# Substitutions in a nanobody against a Heliomicrobium carrier domain-containing protein

The target was a carrier domain-containing protein from Heliomicrobium.

Target sequence: MQVERDRIVALIMDVLADVVEDEALPEGFPPKTDWNEQIKIFGRDGLLDSVGLVTLIVDVEQQVEEQTGRSIVLADERAMSQKQSPFQTIGTLADYVMTLF

Starting nanobody, numbered sequentially along the chain: QVQLVESGGGLVQAGGSLRLSCAASGSLFRIKMMGWYRQAPGKQRELVAAILFGAILDYADSVKGRFTISRDNAKNTVYLQMNSLKPGDTAVYYCNLIRLVRGVLLDYWGQGTQVTVSS

Here is the predicted structure of the unmutated complex.
Amino acid sequence: MQVERDRIVALIMDVLADVVEDEALPEGFPPKTDWNEQIKIFGRDGLLDSVGLVTLIVDVEQQVEEQTGRSIVLADERAMSQKQSPFQTIGTLADYVMTLF
Amino acid sequence: QVQLVESGGGLVQAGGSLRLSCAASGSLFRIKMMGWYRQAPGKQRELVAAILFGAILDYADSVKGRFTISRDNAKNTVYLQMNSLKPGDTAVYYCNLIRLVRGVLLDYWGQGTQVTVSS
Repeated sequence: MQVERDRIVALIMDVLADVVEDEALPEGFPPKTDWNEQIKIFGRDGLLDSVGLVTLIVDVEQQVEEQTGRSIVLADERAMSQKQSPFQTIGTLADYVMTLF
Repeated sequence: QVQLVESGGGLVQAGGSLRLSCAASGSLFRIKMMGWYRQAPGKQRELVAAILFGAILDYADSVKGRFTISRDNAKNTVYLQMNSLKPGDTAVYYCNLIRLVRGVLLDYWGQGTQVTVSS
């Protein structure tokens, strides 16, 4: 099945919004209505801590399977060997997901 | 079923060192995180150090440069080396493990080990 990158970006954005649904966003962080693929997920100035990142990754894996029928694994040795962390932004994560189809 | 057992806590003078150990037993398939949290009296439990996805290290800013997390895969044990200890490091330290089972995140906690740093 062919999966468009824009669909994956939207999927990740929806999952990220759900992960932080009941939390106040950090001061100066864009409101959810302004989010785009440059939003930082993990690392310096990232929205999520370690537990949040694990939650996001599992939920993205589940949503990709539900929406596309494809099982992917985001947290493995291949992700750790990337020159740029796939978990830095919504965009870098979407790019990485696209490599797994 | 996963069981976590912490050890290595105790009383130490400021500037001293301790090494905590957390031995994990049971089914360890698809571990997403192993790490250490701490909770001081009257405070919320906070992340101290973690190994995420088998390789990514994450540390609380307050312990960077002083604490080191490591893992011995042969013994299914994670360690926290704590150097240059300060009275503010006094807390109960908990080992935590998160794994994925059939699409569900399961987290496991040890019983905790007390670390007390005297001035």

All structures and changes in binding described here were predicted, and none was measured.

## Trial 1: L105Q

With L105Q, predicted binding came out weaker than for the parent, meaning the best design so far, here the starting nanobody. The substitution put a polar amide in place of a CDR3 leucine. Neither version could be placed reliably on the target, so no contacts explained the loss.

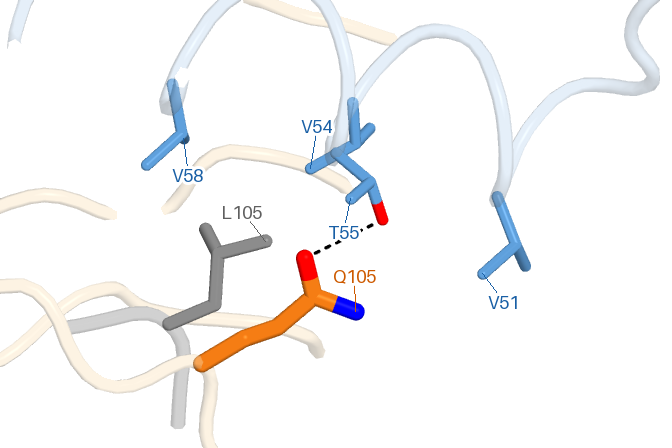
L105Q near target V51, V54, T55 and V58, with the old side chain in gray, the new one in orange and target residues in blue. Throughout, dashed lines are the polar contacts of just the one model drawn; the text follows the consensus of the predictions, so the two can differ.

## Trial 2: R30P/L52F

With R30P/L52F, the computed affinity for the target fell. Proline removed a positive charge and restricted the CDR1 backbone, while phenylalanine added bulk to CDR2. The binding mode was uncertain before and after, and either substitution could have been responsible.

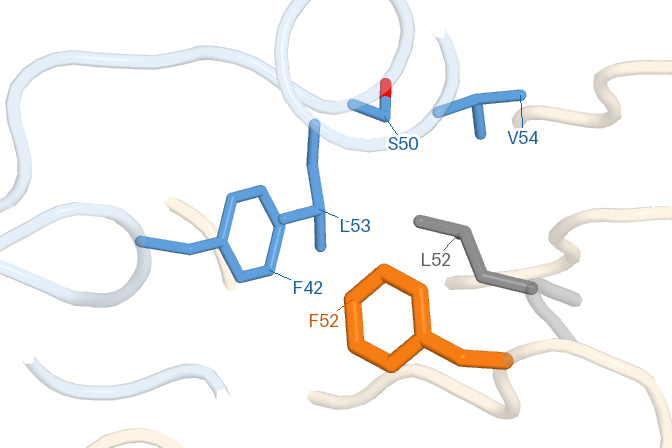
L52F beside target F42, S50, L53 and V54.

## Trial 3: A55P/D58W

Once A55P/D58W was made, the nanobody was predicted to bind worse. CDR2 received a rigid proline and traded a small acid for a large indole ring. Without a dependable complex for parent or variant, the loss could not be traced to a contact.

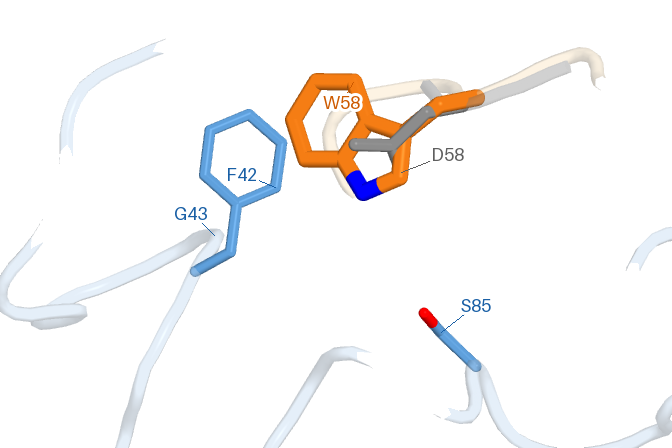
D58W in an overlay of the two binders, with target F42, G43 and S85.

## Trial 4: G103R/L105R

The prediction for G103R/L105R was that binding would be compromised. Two long, positively charged side chains replaced a flexible glycine and a hydrophobic leucine in CDR3. The docking remained unresolved and offered no explanation.

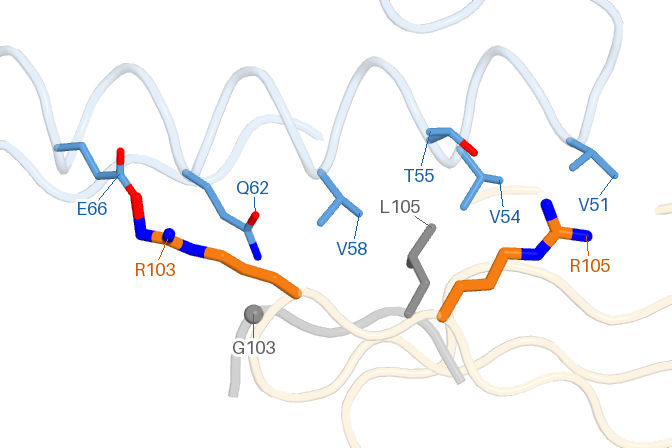
G103R/L105R with target V51, V54, T55, V58, Q62 and E66.

## Trial 5: D58Y

The D58Y variant was modelled as a weaker binder than the parent. Here an aromatic ring replaced the CDR2 aspartate with no accompanying substitution, so the loss belonged to this position. Neither model was certain enough to show why.

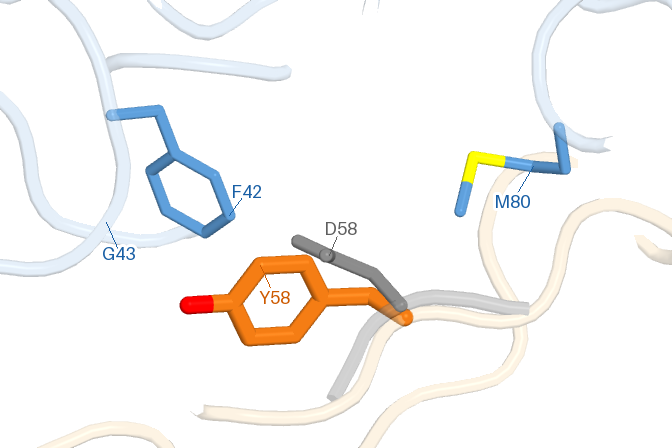
D58Y in an overlay of the two binders, with target F42, G43 and M80.

## Trial 6: I56R

The I56R variant showed reduced predicted binding. A branched hydrophobic side chain in CDR2 became long and charged. That may have reflected a need for nonpolar character here, but there were no trustworthy contacts to check, and the starting design remained the parent.

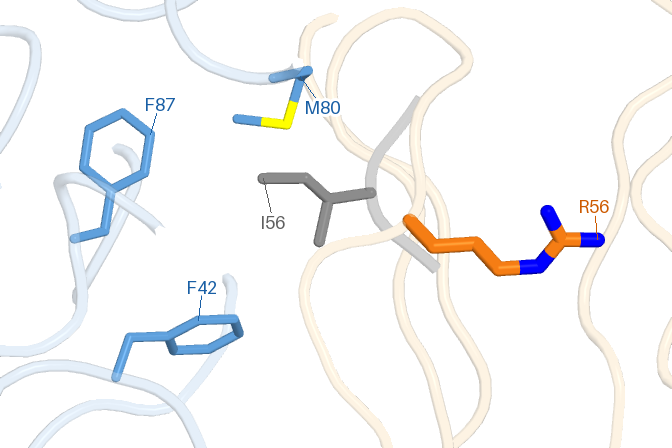
I56R beside target F42, M80 and F87.

## Trial 7: L57I

With L57I, predicted binding came out far stronger than for the parent, and the substitution was carried forward. The nanobody now took up a defined position on the target, yet its I57, in CDR2, made no consistent contact with it.

Direct contacts therefore did not explain the gain. Isoleucine branches closer to the backbone than leucine and favors extended conformations, so it may have helped set the neighboring CDR2 side chains in a useful arrangement.

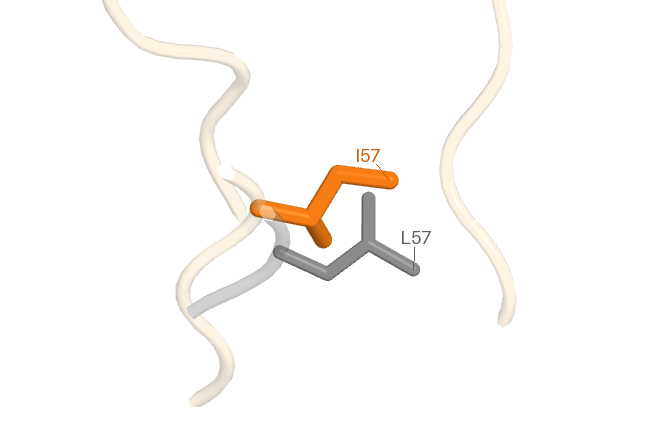
L57I, with no target residue close enough to be drawn.

## Trial 8: D58Y

With D58Y, now on the L57I parent, the computed affinity fell sharply. Binder D58 had rested against target F42 and formed a hydrogen bond to target S50, whereas the tyrosine variant had no reliable placement. Tyrosine can also form hydrogen bonds, but its hydroxyl lies much farther from the backbone and probably could not stand in for the short carboxylate.

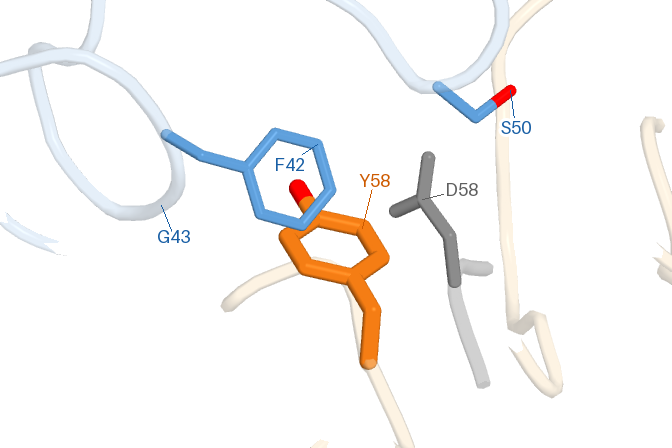
D58Y beside target F42, G43 and S50.

## Trial 9: F53Y/D58H

Given F53Y/D58H, the nanobody was expected to bind far worse. In the parent's CDR2, F53 lay against target V54, I57 and A75, and D58 bonded to target S50. The variant lost its defined binding mode. A hydroxyl could have been costly to bury in that nonpolar patch, and histidine could have disrupted the hydrogen bond, but the trial did not separate the two.

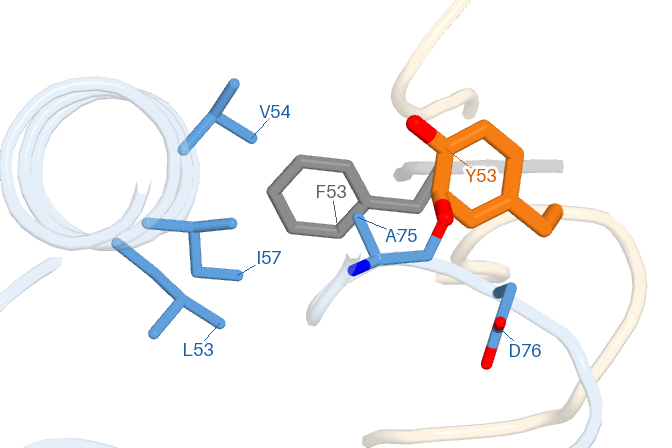
F53Y among target L53, V54, I57, A75 and D76.

## Trial 10: L52Y/G103M

Modelling L52Y/G103M suggested that binding would be severely compromised. Binder L52 in CDR2 had nestled against the helical target residues S50, L53 and V54, while G103 in CDR3 only grazed target Q62. Afterward, no convincing complex emerged. Tyrosine may have crowded the helix, or losing glycine may have restricted the shape of CDR3.

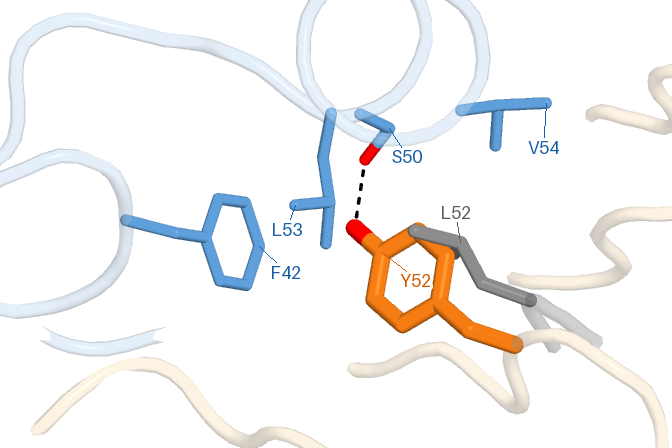
L52Y beside target F42, S50, L53 and V54.

## Trial 11: M33T

The M33T variant was predicted to be a much weaker binder than the parent. The CDR1 methionine had covered target S50, V51 and V54, and with threonine the docking became uncertain. A short, branched, partly polar side chain probably could not reach across the same stretch of helix.

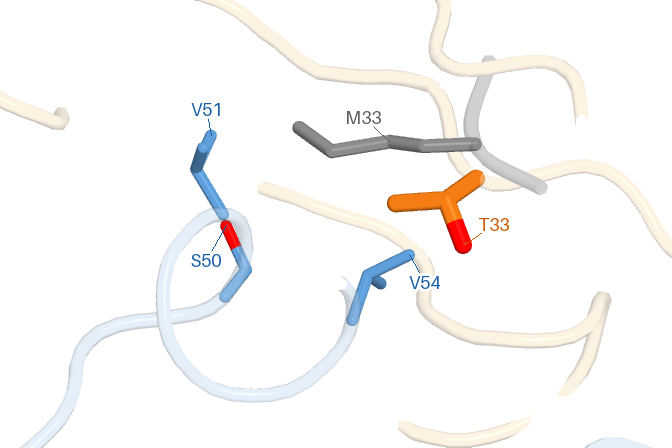
M33T facing target S50, V51 and V54.

## Trial 12: L105I

The L105I variant showed greatly reduced binding in the prediction. Binder L105 had leaned on target V54 and T55, but the isoleucine version found no secure orientation. The two side chains are hydrophobic isomers, which pointed to shape as the likely issue at this CDR3 position.

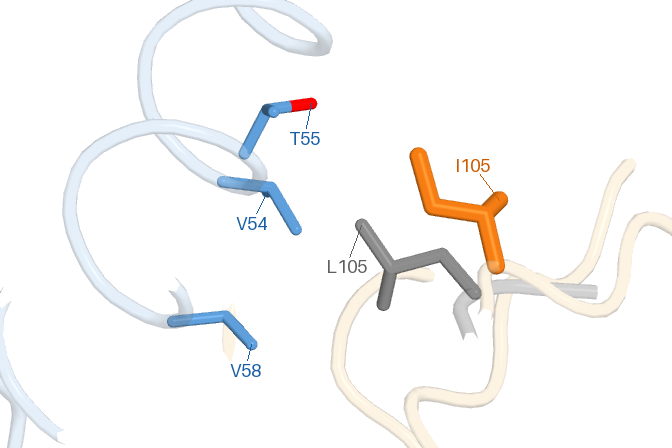
L105I in an overlay of the two binders, with target V54, T55 and V58.

## Trial 13: D58F

With D58F, modelled binding came out far weaker than for the parent. The phenyl ring could not reproduce the aspartate's hydrogen bond to target S50, and the complex became poorly defined. Having target F42 next door was apparently not enough to make this a good site for an aromatic residue.

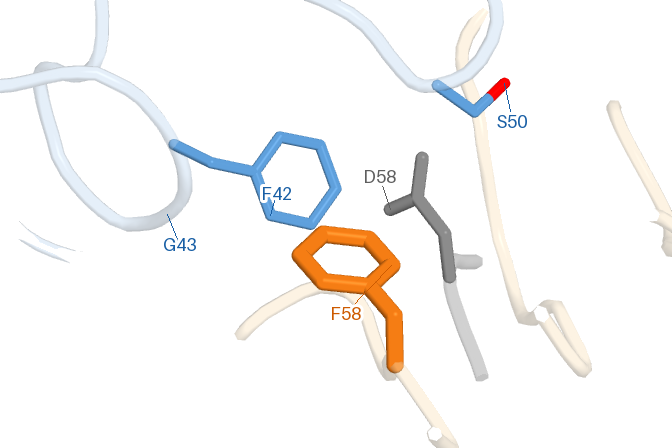
D58F beside target F42, G43 and S50.

## Trial 14: I56L

With I56L, the predicted affinity rose, and I56L/L57I became the parent. Binder I56 had touched target M80 and F87. Leucine kept both contacts and also reached target F42, while binder F53 gained a contact with target F87. Moving the branch point outward seemed to fit CDR2 more closely to this hydrophobic patch.

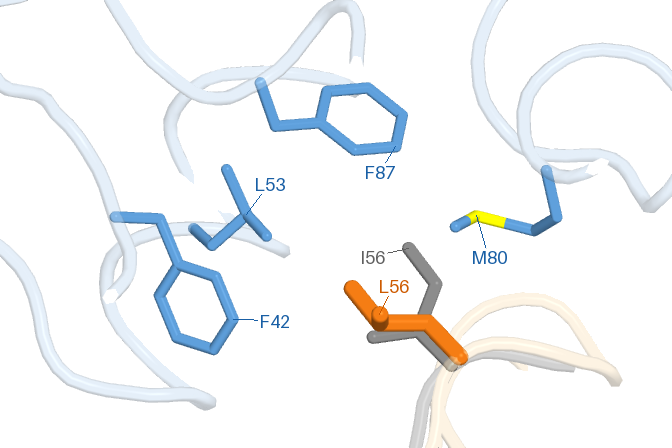
I56L among target F42, L53, M80 and F87.

## Trial 15: R102G/V104E

Once R102G/V104E was made, the nanobody was predicted to bind better, and both substitutions joined the parent. Neither CDR3 position held a steady target contact before or after, so their contacts left the gain unexplained. The more negative charge might have suited this acidic target, or glycine might have relaxed the loop. Neither substitution was tested alone.

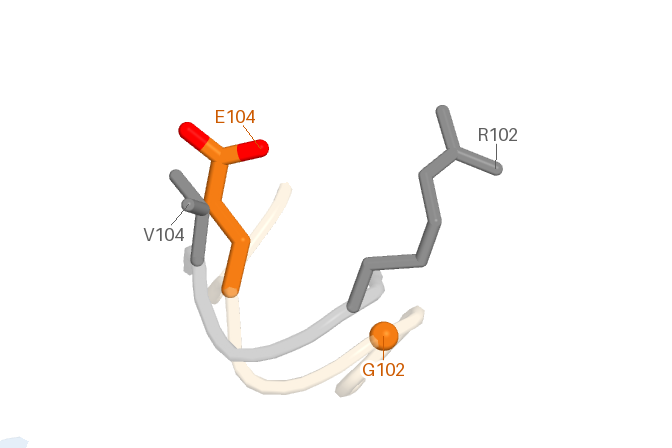
R102G/V104E, with no target residue close enough to be drawn.

## Trial 16: K32L

The prediction for K32L was that binding would be essentially untouched, and the parent kept its lysine. Both side chains at this CDR1 position lay against target V54. The hydrocarbon part of lysine presumably did the same job as leucine, with the charge contributing little.

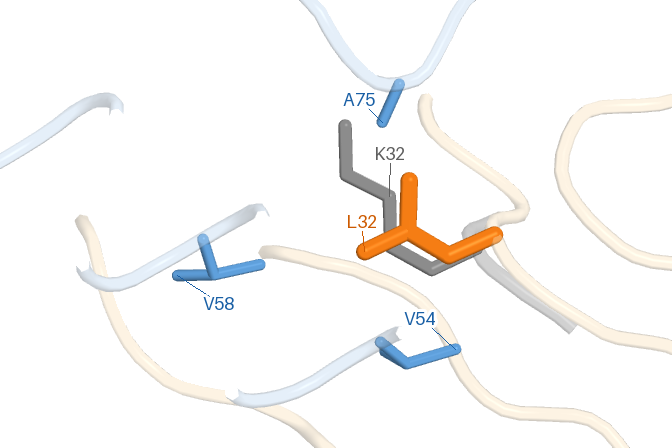
K32L near target V54, V58 and A75.

## Trial 17: F53K

The F53K variant was computed to be a far weaker binder than the parent. By this point, binder F53 sat among target L53, V54, I57, A75, M80 and F87, all nonpolar. With lysine, the nanobody no longer docked convincingly, probably because a broad ring had given way to a thin chain whose charge was costly to bury.

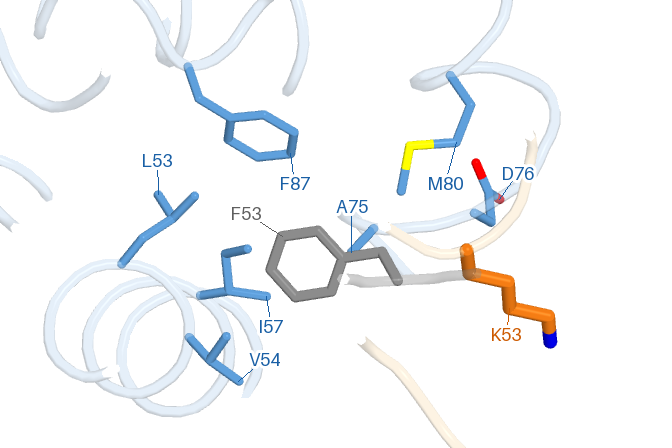
F53K among target L53, V54, I57, A75, D76, M80 and F87.

## The resulting design and what the target wants

The best design carried I56L/L57I/R102G/V104E and was predicted to bind far better than the start, with moderate confidence in its modelled interface.

Final sequence: QVQLVESGGGLVQAGGSLRLSCAASGSLFRIKMMGWYRQAPGKQRELVAAILFGALIDYADSVKGRFTISRDNAKNTVYLQMNSLKPGDTAVYYCNLIRLVGGELLDYWGQGTQVTVSS

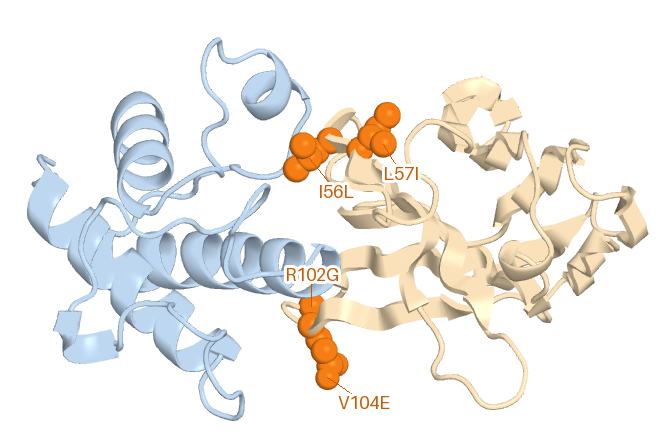
The whole final complex, with the target in pale blue, the binder in pale orange and side chains that differ from the start as orange spheres.

The predictions favored a largely hydrophobic interface centered on CDR2. Binder F53 occupied the nonpolar patch around target I57, A75, M80 and F87, with binder A55 touching target M80 and binder L56 extending the contact to target F42. Binder M33, L52 and L105 covered the helical stretch from target S50 to T55, and binder L100 met target V58. Hydrogen bonds ran from binder D58 to target S50 and from the backbone of binder G103 to target Q62.

On the binder, the favored choices were thus a nonpolar ring at 53, leucine at 56 and 105, a long hydrophobic side chain at 33 and a short hydrogen-bonding acid at 58. Position 32 accepted either lysine or leucine. Away from direct contact, the predictions preferred isoleucine at 57 and the G102/E104 pair.

They argued against aromatic residues at 58, positive charge at 53 or 56, and threonine at 33. Extra bulk at 52 or 103 also fared poorly, though it was only tried in double substitutions. Finally, they cautioned against treating leucine and isoleucine as interchangeable, since that swap changed predicted binding at 56, 57 and 105, and the preferred isomer depended on the position.